Side-chain swaps in a minibinder against (R)-phenoxypropionate/alpha-ketoglutarate-dioxygenase

The target is (R)-phenoxypropionate/alpha-ketoglutarate-dioxygenase from Alphaproteobacteria.

Target sequence: MTGFTLRKLHDSLGAEVLGLDLSKPLTNNTRQALVQAWLDHLILLFRGQELTAEAQREFCAQFGKLGGRLRKAEDRPEGHDADNIMLVTNIRKNGVPIGSLPDGEMFFHHDKCYSAEPDWGTILYAMEVTRFGGHTLFANMYDAWDTLPNDLKGKIDGRQILHIYKYLPTEPVDLTDGIEKFDHHWQPIVVTHPKSGRRALYVNELMSALIDGYSEEESREIIDRLNDHVKAANVIYDHKWRRGDLMMWDNWCTMHARTDFPRDQTRMLRRYTISGQKLEA

Starting binder sequence: RLREAMRQLKRALEAVRSPEPSFRYSSRFTTDHGGDKSSSFDVNVDLERNPDGSVSRRLTLSLDTEDPDEDDPLMMFLNLLYLLRRINHEARQQ

All structures and binding outcomes here are computed predictions, and none has been tested by experiment.

Problem 1. In the starting binder, Gly34 in strand 1 grazes target Arg71 and Pro97, while Leu78 in helix 2 rests against target Ile164, Leu206 and Met207. True or false: Gly34→Lys with Leu78→Ile strengthens predicted binding.

Solution. False; predicted binding gets far weaker, and no reliable pose emerges. Isoleucine branches nearer the backbone and may fit this hydrophobic patch poorly, or lysine may be repelled by target Arg71. The trial cannot separate the two.

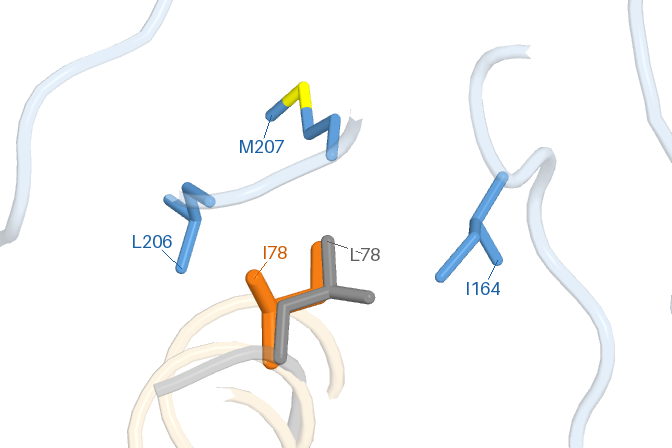
Leu78→Ile overlaid on the earlier pose, with the old side chain gray, the new one orange, and target Ile164, Leu206 and Met207 blue. Only one of the repeated predictions is pictured each time, with dashes for its possible hydrogen bonds; the text counts only contacts that most of the models share.

Problem 2. In a binder loop, the Pro68 backbone hydrogen-bonds to target Lys166, and Glu70 forms a salt bridge with target Arg71. Does modelled binding survive Pro68→Met and Glu70→Tyr intact?

Solution. No, it is predicted to weaken sharply, leaving the binder's placement uncertain. Losing the charge pair, proline's rigidity or both could be responsible.

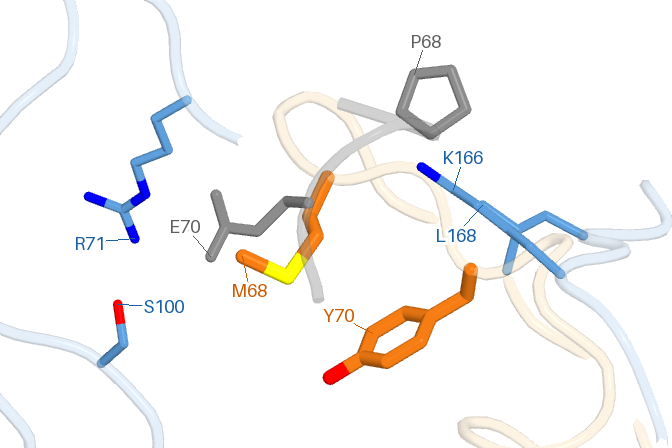
Pro68→Met and Glu70→Tyr overlaid on the earlier pose, near target Arg71 and Lys166.

Problem 3. Binder Thr60, in strand 3, lies against target Asp174. Does Thr60→Phe strengthen the binder's predicted hold?

Solution. No, computed binding stays roughly where it was, and the starting design remains the current lead. Phenylalanine meets the same aspartate, which probably offers a hydrophobic ring little. Elsewhere, binder Asp71 and Leu78 gain contact with target Tyr165, while some packing against target Arg71 and Glu217 is lost.

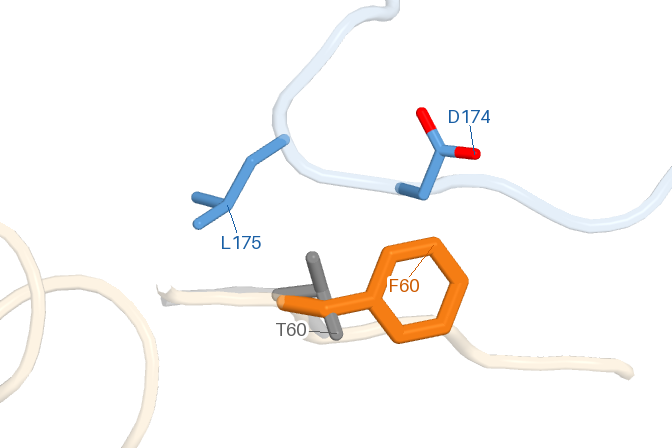
Thr60→Phe beside target Asp174 and Leu175, with the old binder overlaid on the new pose.

Problem 4. Binder Glu70 pairs with target Arg71, whereas binder Met76, in helix 2, has no consistent target contact. True or false: Glu70→Leu with Met76→Asn strengthens predicted binding.

Solution. False; modelled binding gets much weaker, with no dependable pose. Both variants lacking Glu70 fare badly, suggesting that its salt bridge matters, although each carries a second swap. Here asparagine might also destabilize the helix.

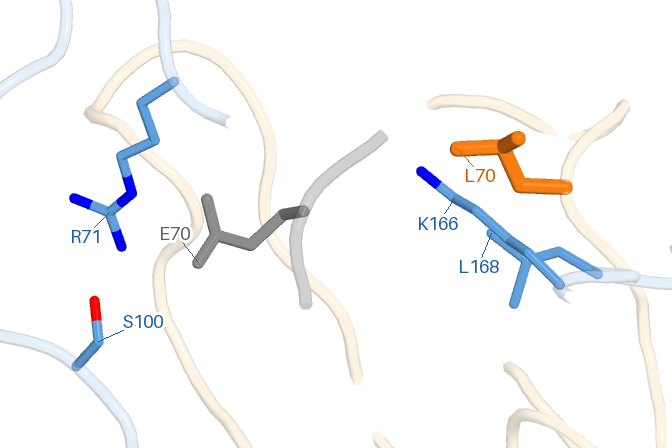
Glu70→Leu overlaid on the earlier pose, near target Arg71 and Ser100.

Problem 5. Binder His33, in strand 1, only brushes target Arg71 and Pro97. Does predicted binding survive His33→Tyr intact?

Solution. Yes, it is predicted to be about the same, and the swap is not kept. Tyrosine just skims target Arg71, so this position seems too peripheral for the choice of ring to matter.

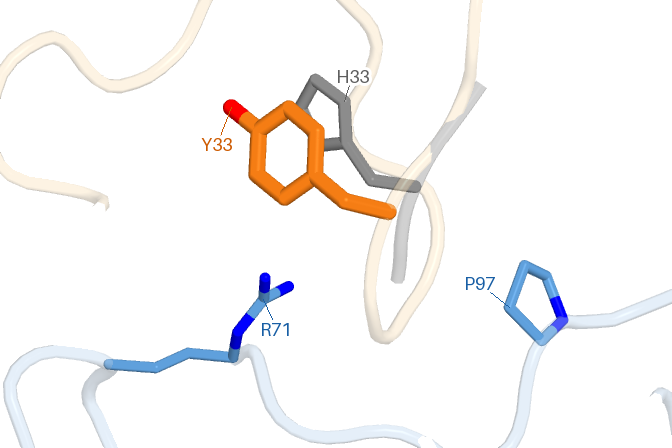
His33→Tyr beside target Arg71 and Pro97.

Problem 6. Arg1, at the binder's amino terminus, has no lasting partner on the target. Does Arg1→Asp strengthen the modelled hold?

Solution. Yes, it strengthens predicted binding, and this variant becomes the current lead. Asp1 forms a salt bridge with target Arg263, probably supplying attraction where arginine offered a like charge. Binder Asn79 also moves its hydrogen bond from the backbone of target Glu105 to that of Phe107.

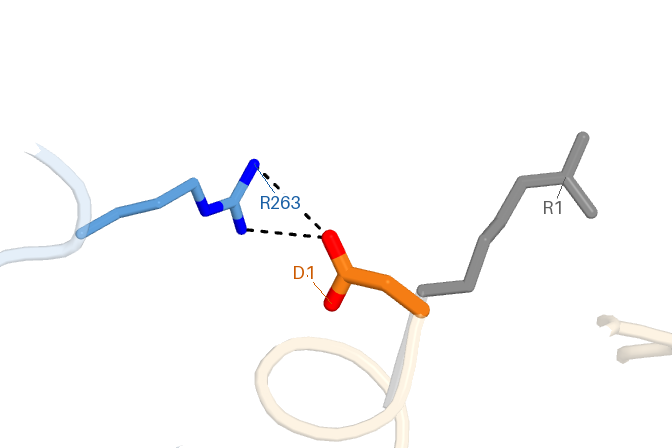
Arg1→Asp beside target Arg263.

Problem 7. In binder helix 2, Leu74 leans on target Lys166, while Asn79 bonds to the backbone of target Phe107 and touches target Leu206. True or false: Leu74→Gln with Asn79→Asp strengthens computed binding.

Solution. False; predicted binding falls far below that of the current lead, and the pose is unresolved. Aspartate cannot donate a hydrogen bond as asparagine can, and its charge may be costly beside hydrophobic residues. Glutamine could also pack less well than leucine.

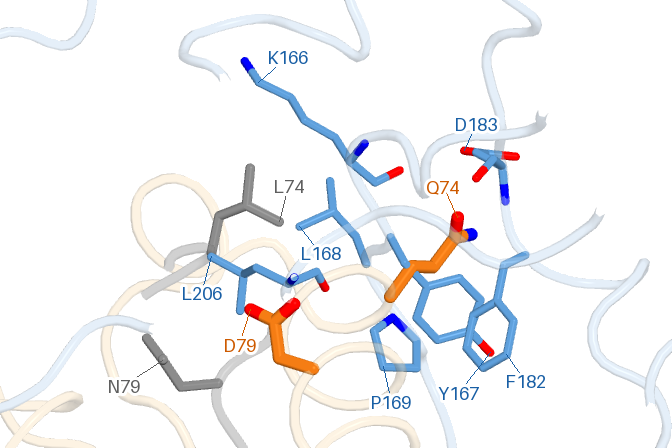
Leu74→Gln and Asn79→Asp overlaid on the earlier pose, with target residues including Lys166, Phe182 and Leu206.

Problem 8. Binder Leu61, in strand 3, bonds backbone to backbone with target Val173, and binder Asn79 bonds to target Phe107. Does modelled binding survive Leu61→Tyr and Asn79→Ile intact?

Solution. No, it is predicted to weaken greatly. The pose shifts: Tyr61 meets target Leu168, and Ile79 sits against target Met106, Phe107 and Leu206. Both hydrogen bonds disappear, as does the backbone bond between binder Leu59 and target Leu175. The new packing apparently cannot make up for them.

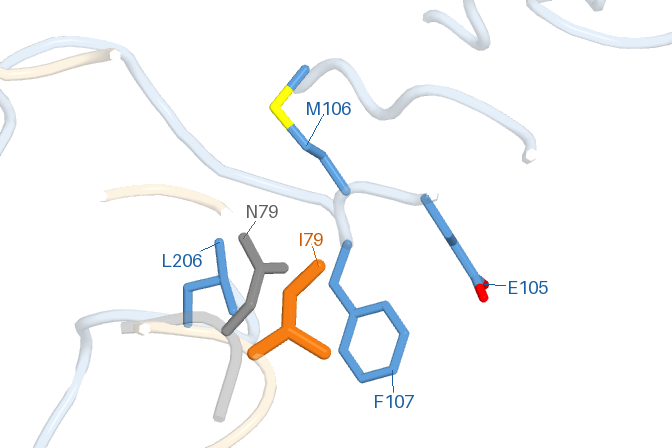
Asn79→Ile among target Glu105, Met106, Phe107 and Leu206.

Problem 9. In binder helix 2, Asp72 touches target Ser100 and bonds to the backbone of target Leu101, while Met75 nestles among target Leu101, His109, Leu206 and Met207. Do Asp72→Phe and Met75→Ser strengthen the predicted hold?

Solution. No, computed binding gets weaker. The binder takes a different pose in which neither new residue steadily touches the target. Serine is probably too small for methionine's pocket, and phenylalanine's side chain cannot replace the hydrogen bond.

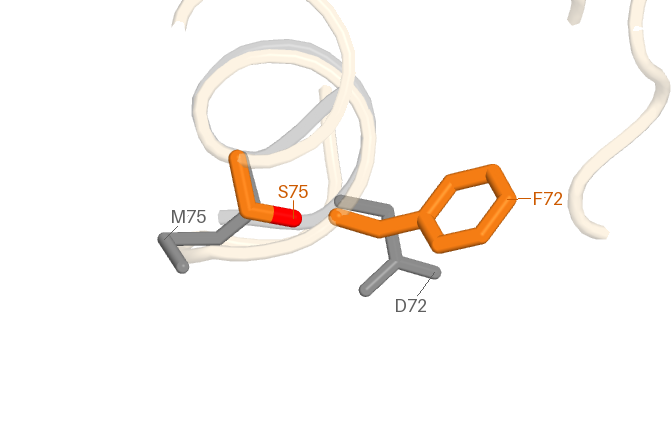
Asp72→Phe and Met75→Ser, with the old binder overlaid on the new pose and no target residue near enough to draw.

Problem 10. Binder Met6, in helix 1, presses against target Phe107. True or false: Met6→Thr strengthens predicted binding.

Solution. False; modelled binding is essentially unchanged, so methionine stays. Threonine merely grazes target Glu105, and hydrogen bonds to the backbones of target Phe107 and Leu175 are lost. Neighbours may compensate, since binder Lys10 now covers target Phe107 and binder Arg3 gains packing against target Gly104 and Asp260.

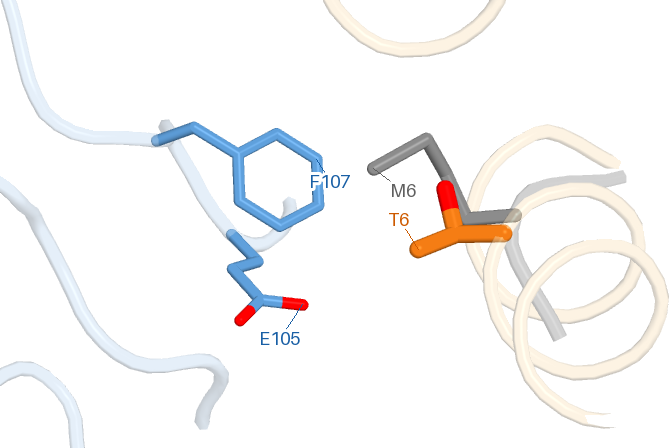
Met6→Thr beside target Glu105 and Phe107.

Problem 11. Binder Leu74 rests on target Lys166. Does computed binding survive Leu74→Tyr intact?

Solution. Yes, and predicted binding improves, making this the current lead. Tyr74 reaches target Tyr165 as well as Lys166. Binder Asp71 and Leu78 also engage that target tyrosine, while contacts with target Leu175 fall away. Those two neighbours made the same gains in trial 3 without net benefit, so the ring's broader packing is the likelier explanation.

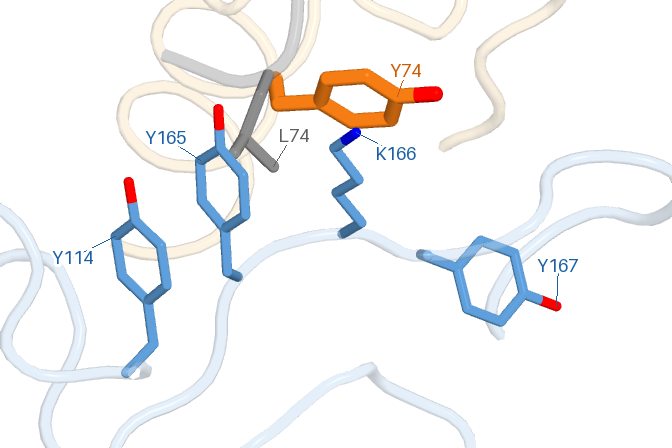
Leu74→Tyr among target Tyr114, Tyr165, Lys166 and Tyr167.

Problem 12. Binder Asp71, in helix 2, now hydrogen-bonds to target Tyr165. Does Asp71→Glu strengthen the modelled hold?

Solution. No, predicted binding stays about level, and the swap is dropped. The longer glutamate loses the bond and only brushes target Met86, Tyr165 and Arg271, suggesting that this bond contributes little.

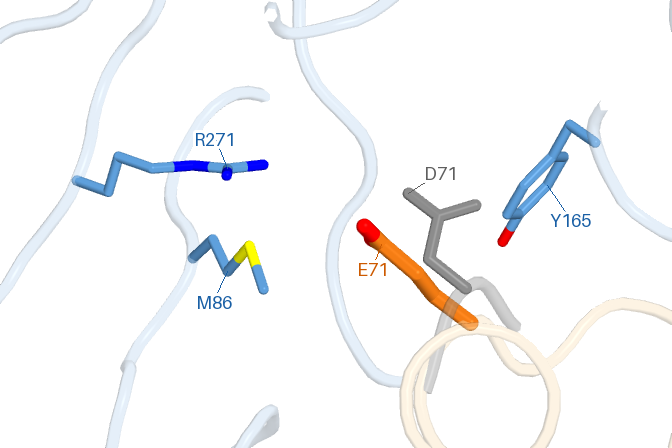
Asp71→Glu near target Met86, Tyr165 and Arg271.

Problem 13. Binder Leu61 shares a backbone bond with target Val173, and binder Met75 sits among target Leu101, His109, Leu206 and Met207. True or false: Leu61→Tyr with Met75→Tyr strengthens predicted binding.

Solution. False; computed binding gets weaker. In a shifted pose, Tyr75 keeps methionine's partners and adds target Met106. Tyr61 leaves target Val173 to bond with the backbone of target Pro169 and touch target Thr170. Both Tyr61 variants lose that backbone pairing, which casts suspicion on this swap, though neither isolates it.

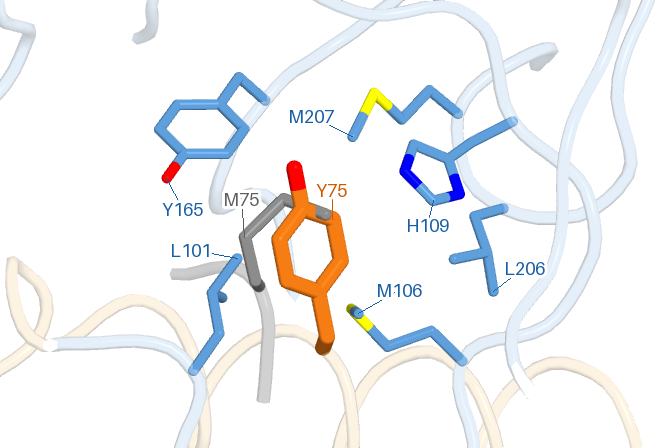
Met75→Tyr among target Leu101, Met106, His109, Tyr165, Leu206 and Met207.

Problem 14. Binder Leu2, in helix 1, lightly touches target Asp103. Binder Asp72 lies against target Ser100 and Leu101, bonding to the latter's backbone. Does modelled binding survive Leu2→Phe and Asp72→Ser intact?

Solution. Yes, and it is predicted to improve, so both swaps are kept. Ser72 retains the bond and packing with target Leu101, while Phe2 only skims target Asp103 and Glu105. Serine may provide the bond without the cost of burying a charge, but the contacts do not clearly explain the gain or assign it to either swap.

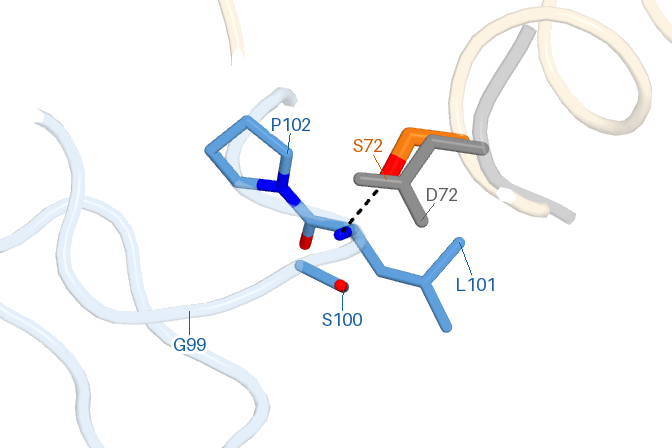
Asp72→Ser beside target Gly99, Ser100, Leu101 and Pro102.

The best design overall carries Arg1→Asp, Leu2→Phe, Asp72→Ser and Leu74→Tyr. It is predicted to bind far better than the start, with a confidently modelled interface.

Final binder sequence: DFREAMRQLKRALEAVRSPEPSFRYSSRFTTDHGGDKSSSFDVNVDLERNPDGSVSRRLTLSLDTEDPDEDSPYMMFLNLLYLLRRINHEARQQ

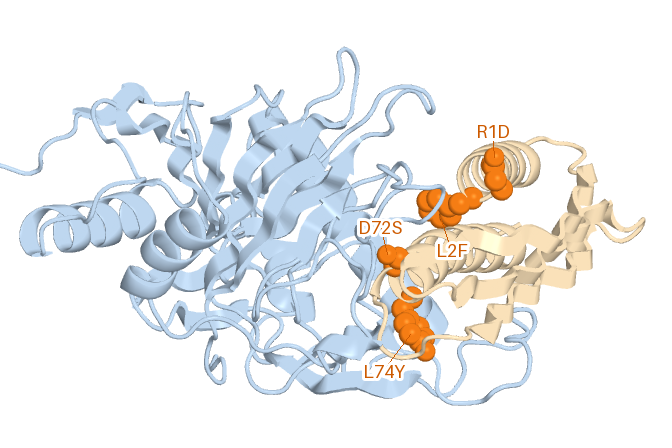
The final complex, with the target pale blue, the binder pale orange and the side chains that differ from the start as orange spheres.

The predictions favor an interface built around binder helix 2. Hydrophobic Met75 and Leu78 cover target Leu206 and Met207, aromatic Tyr74 spans target Tyr165 and Lys166, and Tyr82 and Leu83, never varied here, meet target Phe107. Small, neutral polar side chains suit binder positions 72 and 79, where serine and asparagine bond to the target backbone. Around this core, the models favor acidic residues at binder positions 1 and 70, facing target Arg263 and Arg71, and backbone pairing between binder Leu61 and target Val173.

The swaps tried at binder positions 6, 33, 60 and 71 make little predicted difference. The predictions discourage replacing binder Glu70 with an uncharged residue, giving up the Asn79 amide, shrinking Met75 or placing tyrosine at position 61, though each warning rests on paired swaps.